# Mutations in a nanobody designed against a ThiS family protein

The target is a ThiS family protein from Planctomycetia.

Target sequence: MPTVFIPAQLRGLTSGQAQVEVAATTVAEAIAQLDEQFPGIRARLCQGENLIPGLQVSVDDRFTRQGLSARLQAASEVHFLPVIGGG

Starting nanobody, numbered sequentially like the target: QVQLVETGGGLVQAGGSLRLSCATSGFTGSDYMEGWYRQAPGKERELVASILSSGRTFYADSVKGRFTISRDNAKNTISLEMNSLKPDDTAVYYCNIVDLGDPSRYNWGQGTQVTVSS

Modelled complex:
């Protein structure tokens, strides 16, 4: 199962958990699974069908332009990281 | 006040190497991400490599395996070792730092030009 690393600012929503395993094949599914377990977390990561402005996703230590559509493998690690300079 | 100074850019032929350096002063956070960004003419600035205060690193697909970010805590510097350079790597390279506990935006430095000729 993919592992999602929870940003420190959001760990209040995950009862202090820094990592959560989810059954997902895309970043979008991973966020949906997180929100089912921890209601409200999707609103902190997404705006509509996109990541919130200033947020970027990494899959397996690589930044991806696919955002929520990025695909996950069974051992994938997902990080949500800030982005500056997207202008 | 946070200040960021990039050095090490230059002209290099394709397949060559460069090592960039960034000196950071005035930052006091304990949970942060430092990163190297680049901006080619007519394009948006993009993050190419980052390193967390924990030491964990992240790379853009276009540079993974060729670029290595590292940090020297004693000198408050980060470096970008760039190998197997391609003309598409031509850009002004900038560093910046993000306080993960309080995401503030700091002014960009002047950057350092990297030009890769074919």
């Amino acid at each position: 199962m993919p592992t999602v690393f929870i940003p420190a600012q959001l760990r209040g929503l995950t009862s202090g958990q820094a990592q959560v395993e989810v059954a997902a094949t895309t970043v979008a599914e991973a966020i949906a699974q997180l929100d089912e377990q921890f209601p409200g977390i999707r609103a902190r990561l997404c705006q509509g069908e996109n990541l919130i402005p200033g947020l970027q996703v990494s899959v397996d230590d690589r930044f991806t332009r696919q955002g929520l559509s990025a695909r996950l493998q069974a051992a994938s690690e997902v990080h949500f990281l800030p982005v500056i300079g997207g202008g | 006040q946070v200040q960021l100074v990039e050095t090490g850019g230059g002209l290099v032929q394709a397949g060559g190497s460069l090592r960039l350096s960034c000196a950071t002063s005035g930052f006091t956070g304990s949970d942060y991400m430092e990163g190297w960004y680049r901006q080619a003419p007519g394009k948006e600035r993009e993050l190419v490599a980052s390193i967390l205060s924990s030491g964990r690193t992240f790379y853009a697909d276009s540079v993974k395996g060729r670029f290595t970010i590292s940090r020297d805590n004693a000198k408050n510097t980060i470096s970008l070792e760039m190998n197997s350079l391609k003309p598409d790597d031509t850009a002004v390279y900038y560093c910046n730092i993000v306080d993960l506990g309080d995401p503030s935006r700091y002014n960009w430095g002047q950057g350092t030009q990297v030009t890769v000729s074919s």

All structures and effects described here are computed, coming from predicted complexes evaluated at the interface rather than from measurements.

## Arginine in place of Thr57

Arginine in place of Thr57, in the binder's CDR2, is predicted to be harmless but no real help. Both residues only graze the target's Asp61, so the added positive charge finds no firm partner. Binder Trp108 gains a hydrogen bond to the backbone of target Gly85, but the starting design remains the baseline.

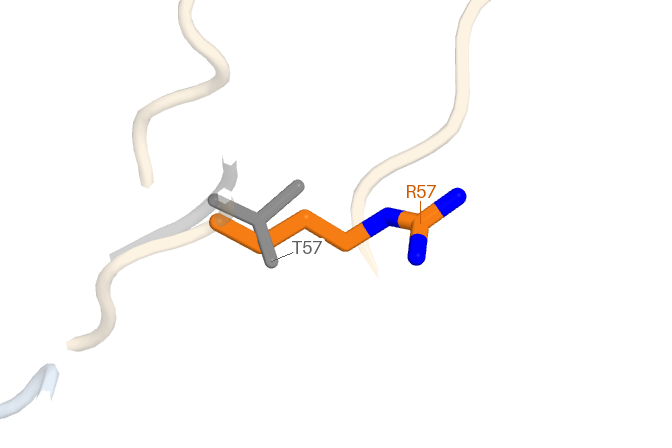
Arginine in place of Thr57, with the old side chain gray and the new one orange; target residues, blue in close-ups, are too distant to appear here. Each close-up shows one of several predicted models, with close polar atoms joined by dashes; the text goes by what most predictions agree on, which may be fewer bonds.

## Isoleucine in place of Arg56, leucine in place of Asp102

With isoleucine in place of Arg56 (CDR2) and leucine in place of Asp102 (CDR3), the variant is far inferior by the score and cannot be placed reliably on the target. In the baseline, Arg56 forms salt bridges with the target's Asp61 and Glu77 and rests against His79, whereas Asp102 merely brushes Gln9. Isoleucine cannot pair with acids, making it the likelier cause, although the mutations are not separated.

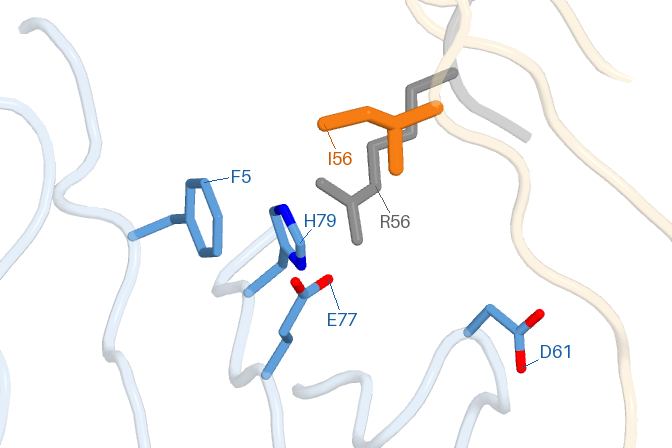
Isoleucine in place of Arg56, with target Phe5, Asp61, Glu77 and His79.

## Aspartate in place of Phe58, histidine in place of Pro103

Aspartate in place of Phe58 (CDR2), together with histidine in place of Pro103 (CDR3), is predicted to diminish binding severely. No dependable binding mode emerges. The phenylalanine lies against the target's Ser58, Asp61, Phe63, His79 and Leu81, and the proline against its Gln9. A short carboxylate would cover the aromatic ring's site poorly and might repel target Asp61, though the histidine may also contribute.

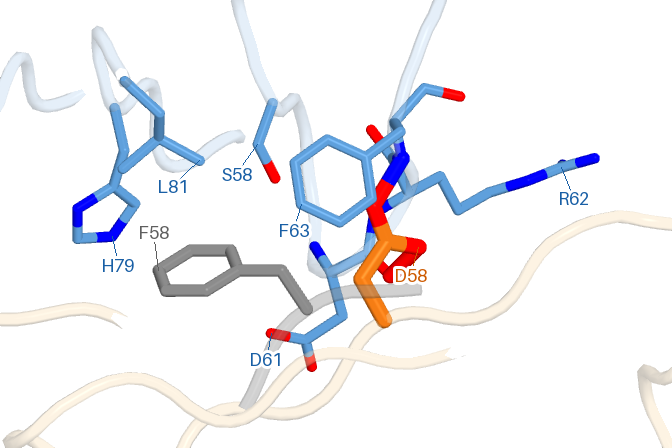
Aspartate in place of Phe58, with target Ser58, Asp61, Arg62, Phe63, His79 and Leu81.

## Methionine in place of Asn96, aspartate in place of Pro103

The modelled interaction gets much weaker with methionine in place of Asn96 and aspartate in place of Pro103, both in CDR3. The baseline residues contact the target's Ile84 and Gln9, respectively. Methionine might crowd its site, or aspartate might unsettle the loop, but the variant's position is too uncertain to tell. The baseline stands.

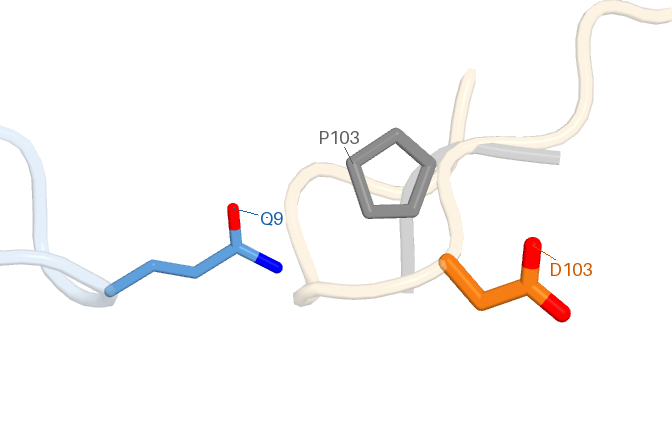
Aspartate in place of Pro103 near target Gln9, with the variant superimposed on the baseline pose.

## Tyrosine in place of Phe58, tryptophan in place of Tyr59

A variant with tyrosine in place of Phe58 and tryptophan in place of Tyr59, both in CDR2, is predicted to bind worse. The new tyrosine preserves the phenylalanine's contacts and adds a hydrogen bond to target His79. Tryptophan retains the main-chain hydrogen bonds from position 59 to target Asp61 and Phe63. These contacts do not explain the decline, and neither mutation is kept.

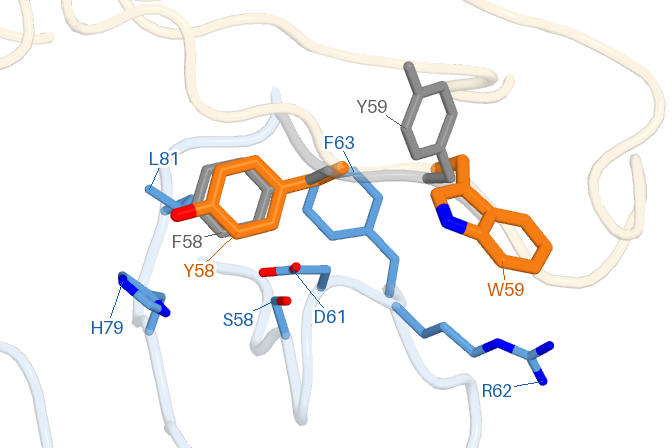
Tyrosine in place of Phe58 and tryptophan in place of Tyr59, with target Ser58, Asp61, Arg62, Phe63, His79 and Leu81.

## Phenylalanine in place of Leu52, proline in place of Leu100

Phenylalanine in place of Leu52 (CDR2) and proline in place of Leu100 (CDR3) are together predicted to be very harmful, leaving no credible docked arrangement. Leu52 only skims the target's Leu81, while Leu100 sits against its Pro82. Proline shortens the side chain and constrains the backbone, so it could disturb both that contact and the loop. The added bulk at position 52 may matter too.

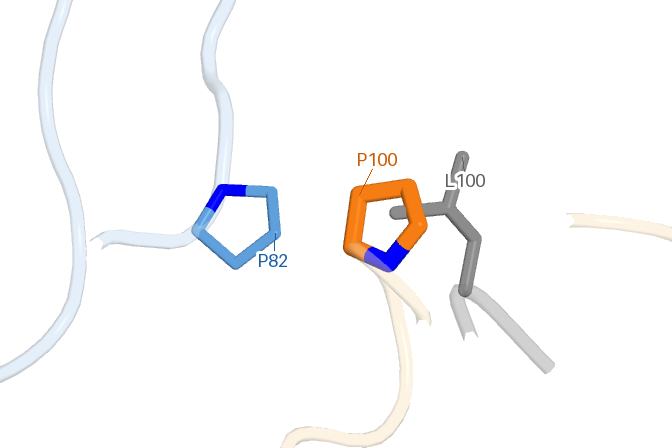
Proline in place of Leu100 near target Pro82, with the variant overlaid on the baseline pose.

## Asparagine in place of Leu52, tyrosine in place of Arg56

Combining asparagine in place of Leu52 with tyrosine in place of Arg56 makes the modelled interaction far weaker. Again, the nanobody has no well-defined placement. Leu52 offers little contact to lose, but uncharged tyrosine cannot reproduce the arginine's salt bridges to target Asp61 and Glu77. As with isoleucine, the result suggests that this acidic patch needs a positive partner, without isolating the effect.

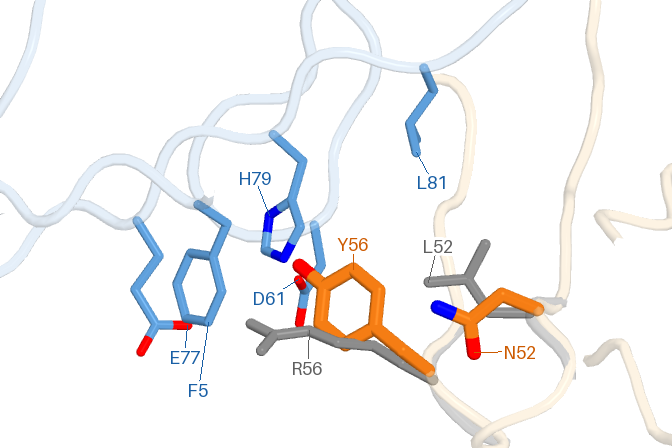
Tyrosine in place of Arg56 and asparagine in place of Leu52, set on the baseline pose beside target Phe5, Asp61, Glu77, His79 and Leu81.

## Alanine in place of Leu100

Alanine in place of Leu100 is predicted to diminish binding. The leucine's contact with target Pro82 disappears, and the alanine only brushes Gln9. Binder Leu47 picks up a contact with target Val83, which does not compensate. Because this mutation stands alone, it supports the inference that position 100 needs enough nonpolar reach to meet the proline ring. Leucine stays.

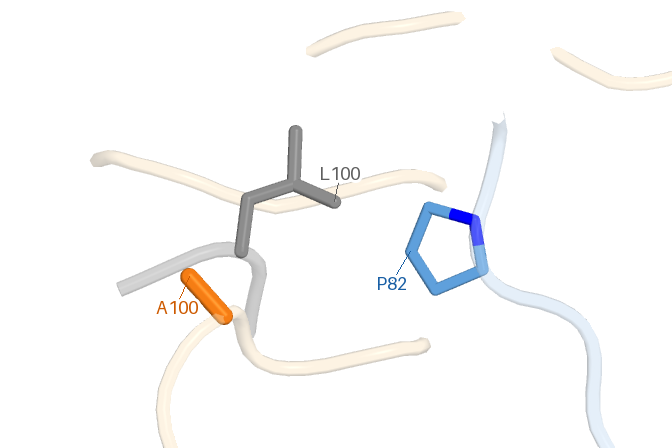
Alanine in place of Leu100, with target Pro82.

## Glycine in place of Ser50, leucine in place of Phe58

With glycine in place of Ser50 and leucine in place of Phe58, both in CDR2, the variant is inferior by the score. Glycine gives up most of the serine's contact with target Phe63. Leucine still meets target Ser58, Asp61 and Phe63 but no longer reaches His79 or Leu81.

Elsewhere, binder Arg56 loses its salt bridge to target Asp61, and binder Met33 leaves Pro82. New contacts, including a salt bridge from binder Asp31 to target Arg11, apparently cannot offset the thinner packing.

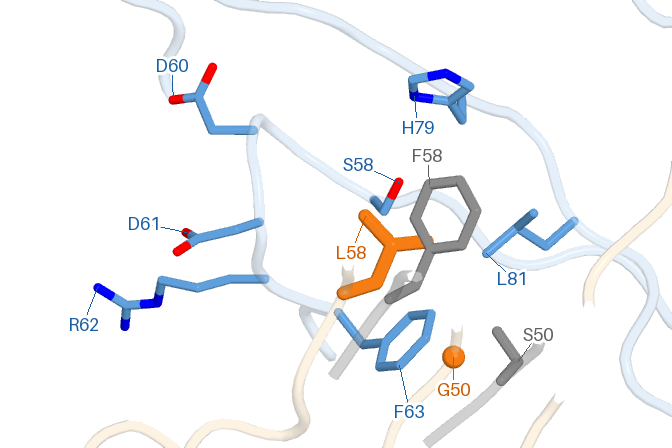
Leucine in place of Phe58 and glycine in place of Ser50, with target Ser58, Asp60, Asp61, Arg62, Phe63, His79 and Leu81.

## Tyrosine in place of Gly101, threonine in place of Pro103

Tyrosine in place of Gly101 and threonine in place of Pro103, both in CDR3, are jointly predicted to boost binding. Tyrosine keeps the glycine's backbone hydrogen bond to target Gln9 and adds packing against Ala8 in the same helix. Position 103 switches from target Gln9 to Pro82, which binder Val98 no longer contacts. Broader coverage of the helix may explain the gain, but the credit belongs to the pair. This variant becomes the baseline.

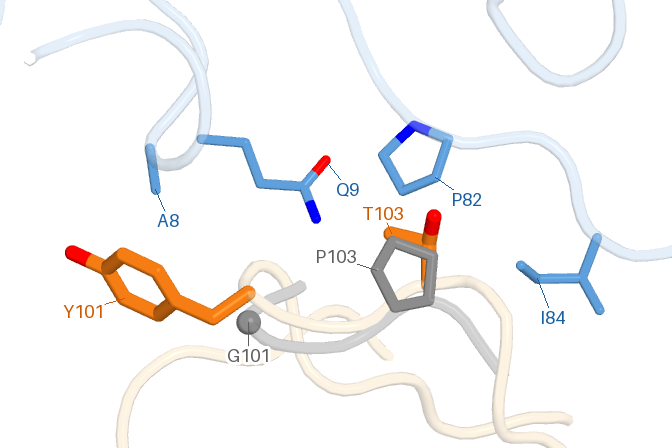
Threonine in place of Pro103 and tyrosine in place of Gly101, with target Ala8, Gln9, Pro82 and Ile84.

## Arginine in place of Leu52, serine in place of Tyr101

The variant carrying arginine in place of Leu52 and serine in place of Tyr101 is predicted to bind far worse. Its orientation on the target is unresolved. Serine lacks the ring that lies against target Ala8, and arginine brings a long, charged side chain near nonpolar Leu81. Since even glycine at position 101 allows a defined complex, losing the ring seems an incomplete explanation. Both mutations are dropped.

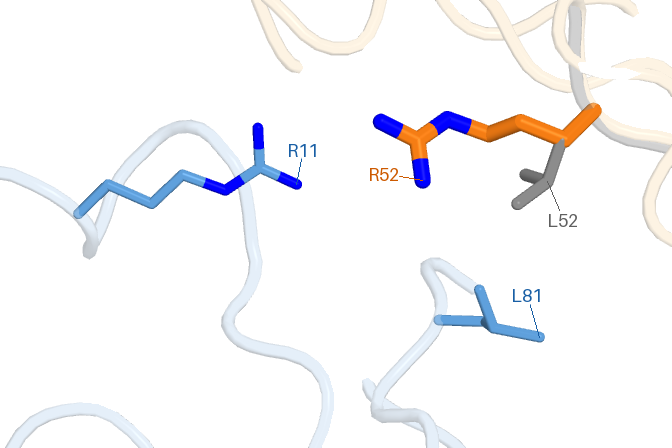
Arginine in place of Leu52 near target Arg11 and Leu81, with the variant superimposed on the baseline pose.

## Serine in place of Gly29, serine in place of Tyr106

The modelled interaction gets stronger with serine in place of Gly29 (CDR1) and serine in place of Tyr106 (CDR3). Position 29 has no consistent target contact in either form. Position 106 touches target Ile84 before and after, while the binder's framework Tyr37 stops packing against that residue. The contacts leave the improvement unexplained, though altered loop conformations are one possibility. Both serines enter the baseline.

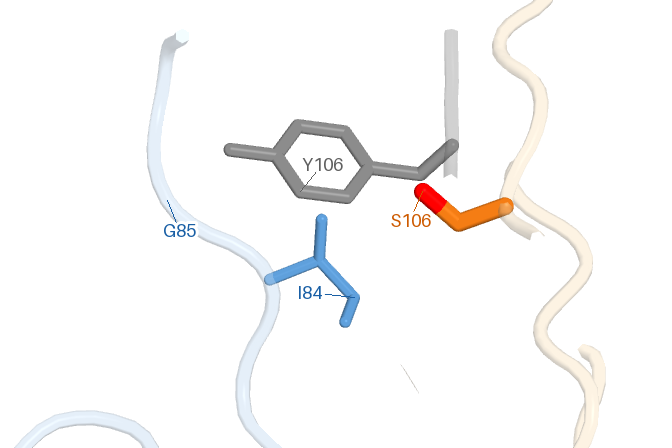
Serine in place of Tyr106, with target Ile84 and Gly85.

## Arginine in place of Tyr59

Arginine in place of Tyr59 is predicted to be helpful. The main-chain hydrogen bonds to target Asp61 and Phe63 persist, and the arginine adds a hydrogen bond to the backbone of Asp61. A long, flexible donor seems to suit this target loop, whose backbone is available for pairing. No other mutation accompanies it, so the gain can be assigned to the arginine, which is carried forward.

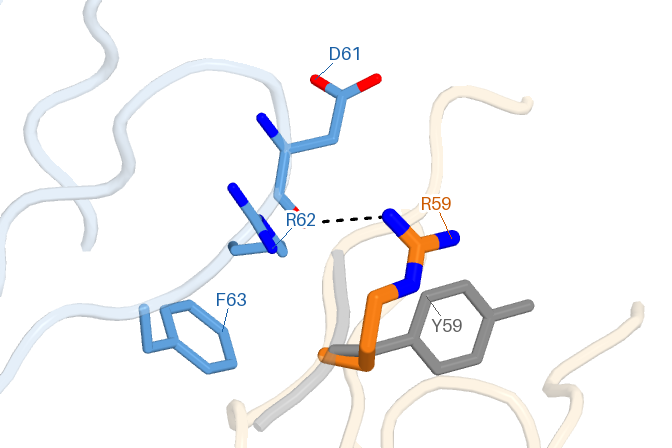
Arginine in place of Tyr59, with target Asp61, Arg62 and Phe63.

## Isoleucine in place of Val98, tryptophan in place of Tyr101

Isoleucine in place of Val98 and tryptophan in place of Tyr101, both in CDR3, give a variant that is inferior by the score. Isoleucine reaches target Pro82 as well as Ile84. Tryptophan lies against target Ala8 and Gln9, but the backbone hydrogen bond to Gln9 is gone. Binder Tyr37 and Leu47 also gain packing, on target Ile84 and Val83 respectively. The lost hydrogen bond may outweigh these extra contacts, and the baseline is unchanged.

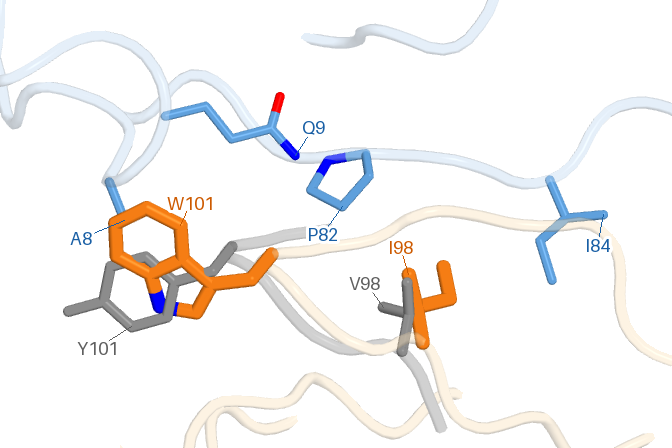
Tryptophan in place of Tyr101 and isoleucine in place of Val98, with target Ala8, Gln9, Pro82 and Ile84.

## Glutamate in place of Met33, tyrosine in place of Arg59

Glutamate in place of Met33 (CDR1), combined with tyrosine in place of Arg59, is predicted to diminish binding sharply. The nanobody shifts on the target. Methionine contacts target Leu81 and Pro82, whereas glutamate meets Pro7 and Pro82. Position 59 loses its hydrogen bonds and only grazes target Phe63, and binder Tyr37 loses a hydrogen bond to the backbone of target Ile84.

Tyr59 maintains the main-chain pairing in earlier designs, so a charge on this nonpolar surface is the likelier source of the shift. Neither mutation is retained.

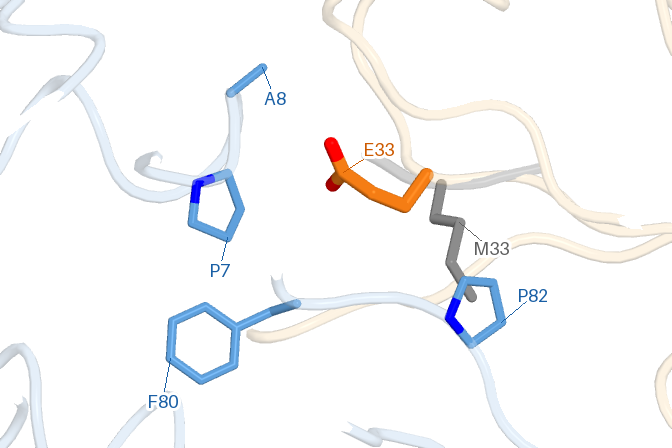
Glutamate in place of Met33 near target Pro7, Ala8, Phe80 and Pro82, with the baseline binder laid onto the variant's pose.

## Tyrosine in place of Arg59, leucine in place of Thr103

With tyrosine in place of Arg59 and leucine in place of Thr103, the modelled interaction becomes much weaker. Tyrosine keeps the main-chain pairing with target Asp61 and Phe63 but forfeits the arginine's extra hydrogen bond. Leucine contacts target Pro82 as threonine does, while binder Ser106 loses touch with Ile84. Reversing a helpful mutation probably accounts for part of the loss; the leucine's share is uncertain. The baseline holds.

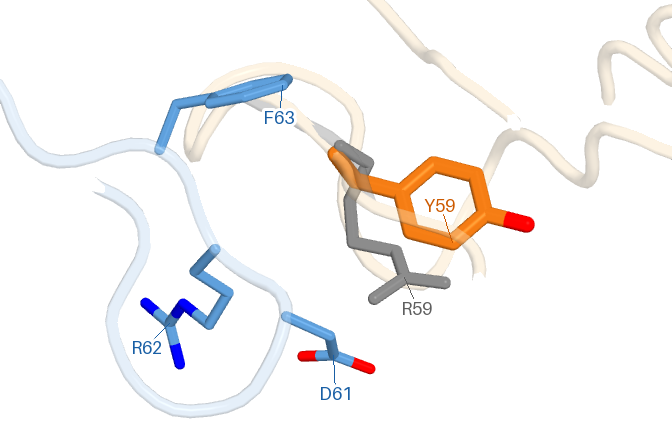
Tyrosine in place of Arg59, with target Asp61, Arg62 and Phe63.

## Proline in place of Leu100

On its own, proline in place of Leu100 is predicted to be very harmful. The leucine's packing on target Pro82 gives way to glancing contacts with Pro82 and Gln9. Binder Met33 also leaves Pro82, although Val98 regains it, and binder Tyr101 loses its backbone hydrogen bond to Gln9. Like alanine, proline seems too short for this site, and its rigid backbone may additionally distort CDR3. The mutation is discarded.

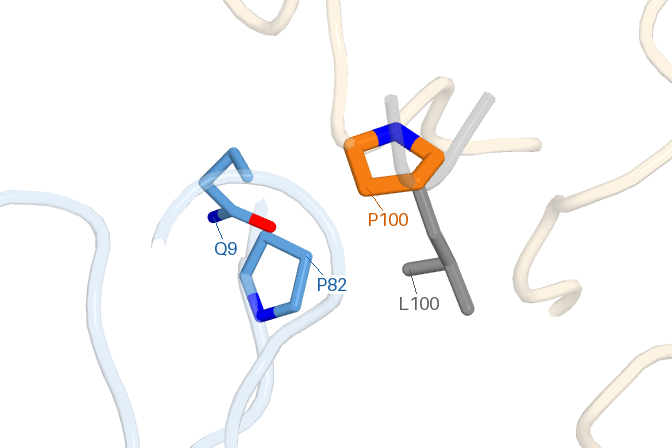
Proline in place of Leu100, with target Gln9 and Pro82.

## What the target asks of a binder

The best design has serine in place of Gly29, arginine in place of Tyr59, tyrosine in place of Gly101, threonine in place of Pro103 and serine in place of Tyr106. It is far superior to the starting design by the score, and its interface is predicted with confidence.

Final sequence: QVQLVETGGGLVQAGGSLRLSCATSGFTSSDYMEGWYRQAPGKERELVASILSSGRTFRADSVKGRFTISRDNAKNTISLEMNSLKPDDTAVYYCNIVDLYDTSRSNWGQGTQVTVSS

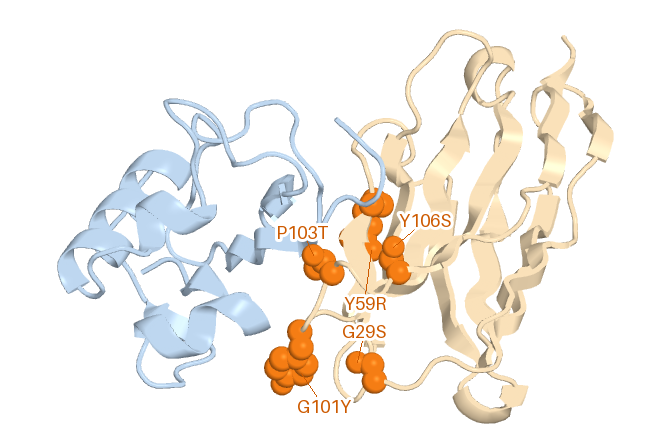
The final complex, with the target pale blue, the binder pale orange and the side chains that differ from the start shown as orange spheres.

In CDR2, the predictions favor arginine at position 56 against the target's Asp61 and Glu77, and phenylalanine at 58 spanning its Phe63, His79 and Leu81. Position 59 should pair its main chain with the target loop, with arginine supplying a further hydrogen bond.

Along the target's Leu81, Pro82 and Ile84, they favor largely nonpolar packing from binder Met33, Val98, Leu100 and Trp108, joined by the small polar Asn96, Thr103 and Ser106. At the target's helix, they favor binder Tyr101, which covers Ala8 while preserving the backbone hydrogen bond to Gln9.

The clearest mutations to avoid are alanine and proline at position 100. Paired mutations also caution against removing the charge at 56, replacing Leu52, or placing acids at 33 or 58. Added contacts alone do not ensure better predicted binding, particularly when an existing hydrogen bond or salt bridge is lost.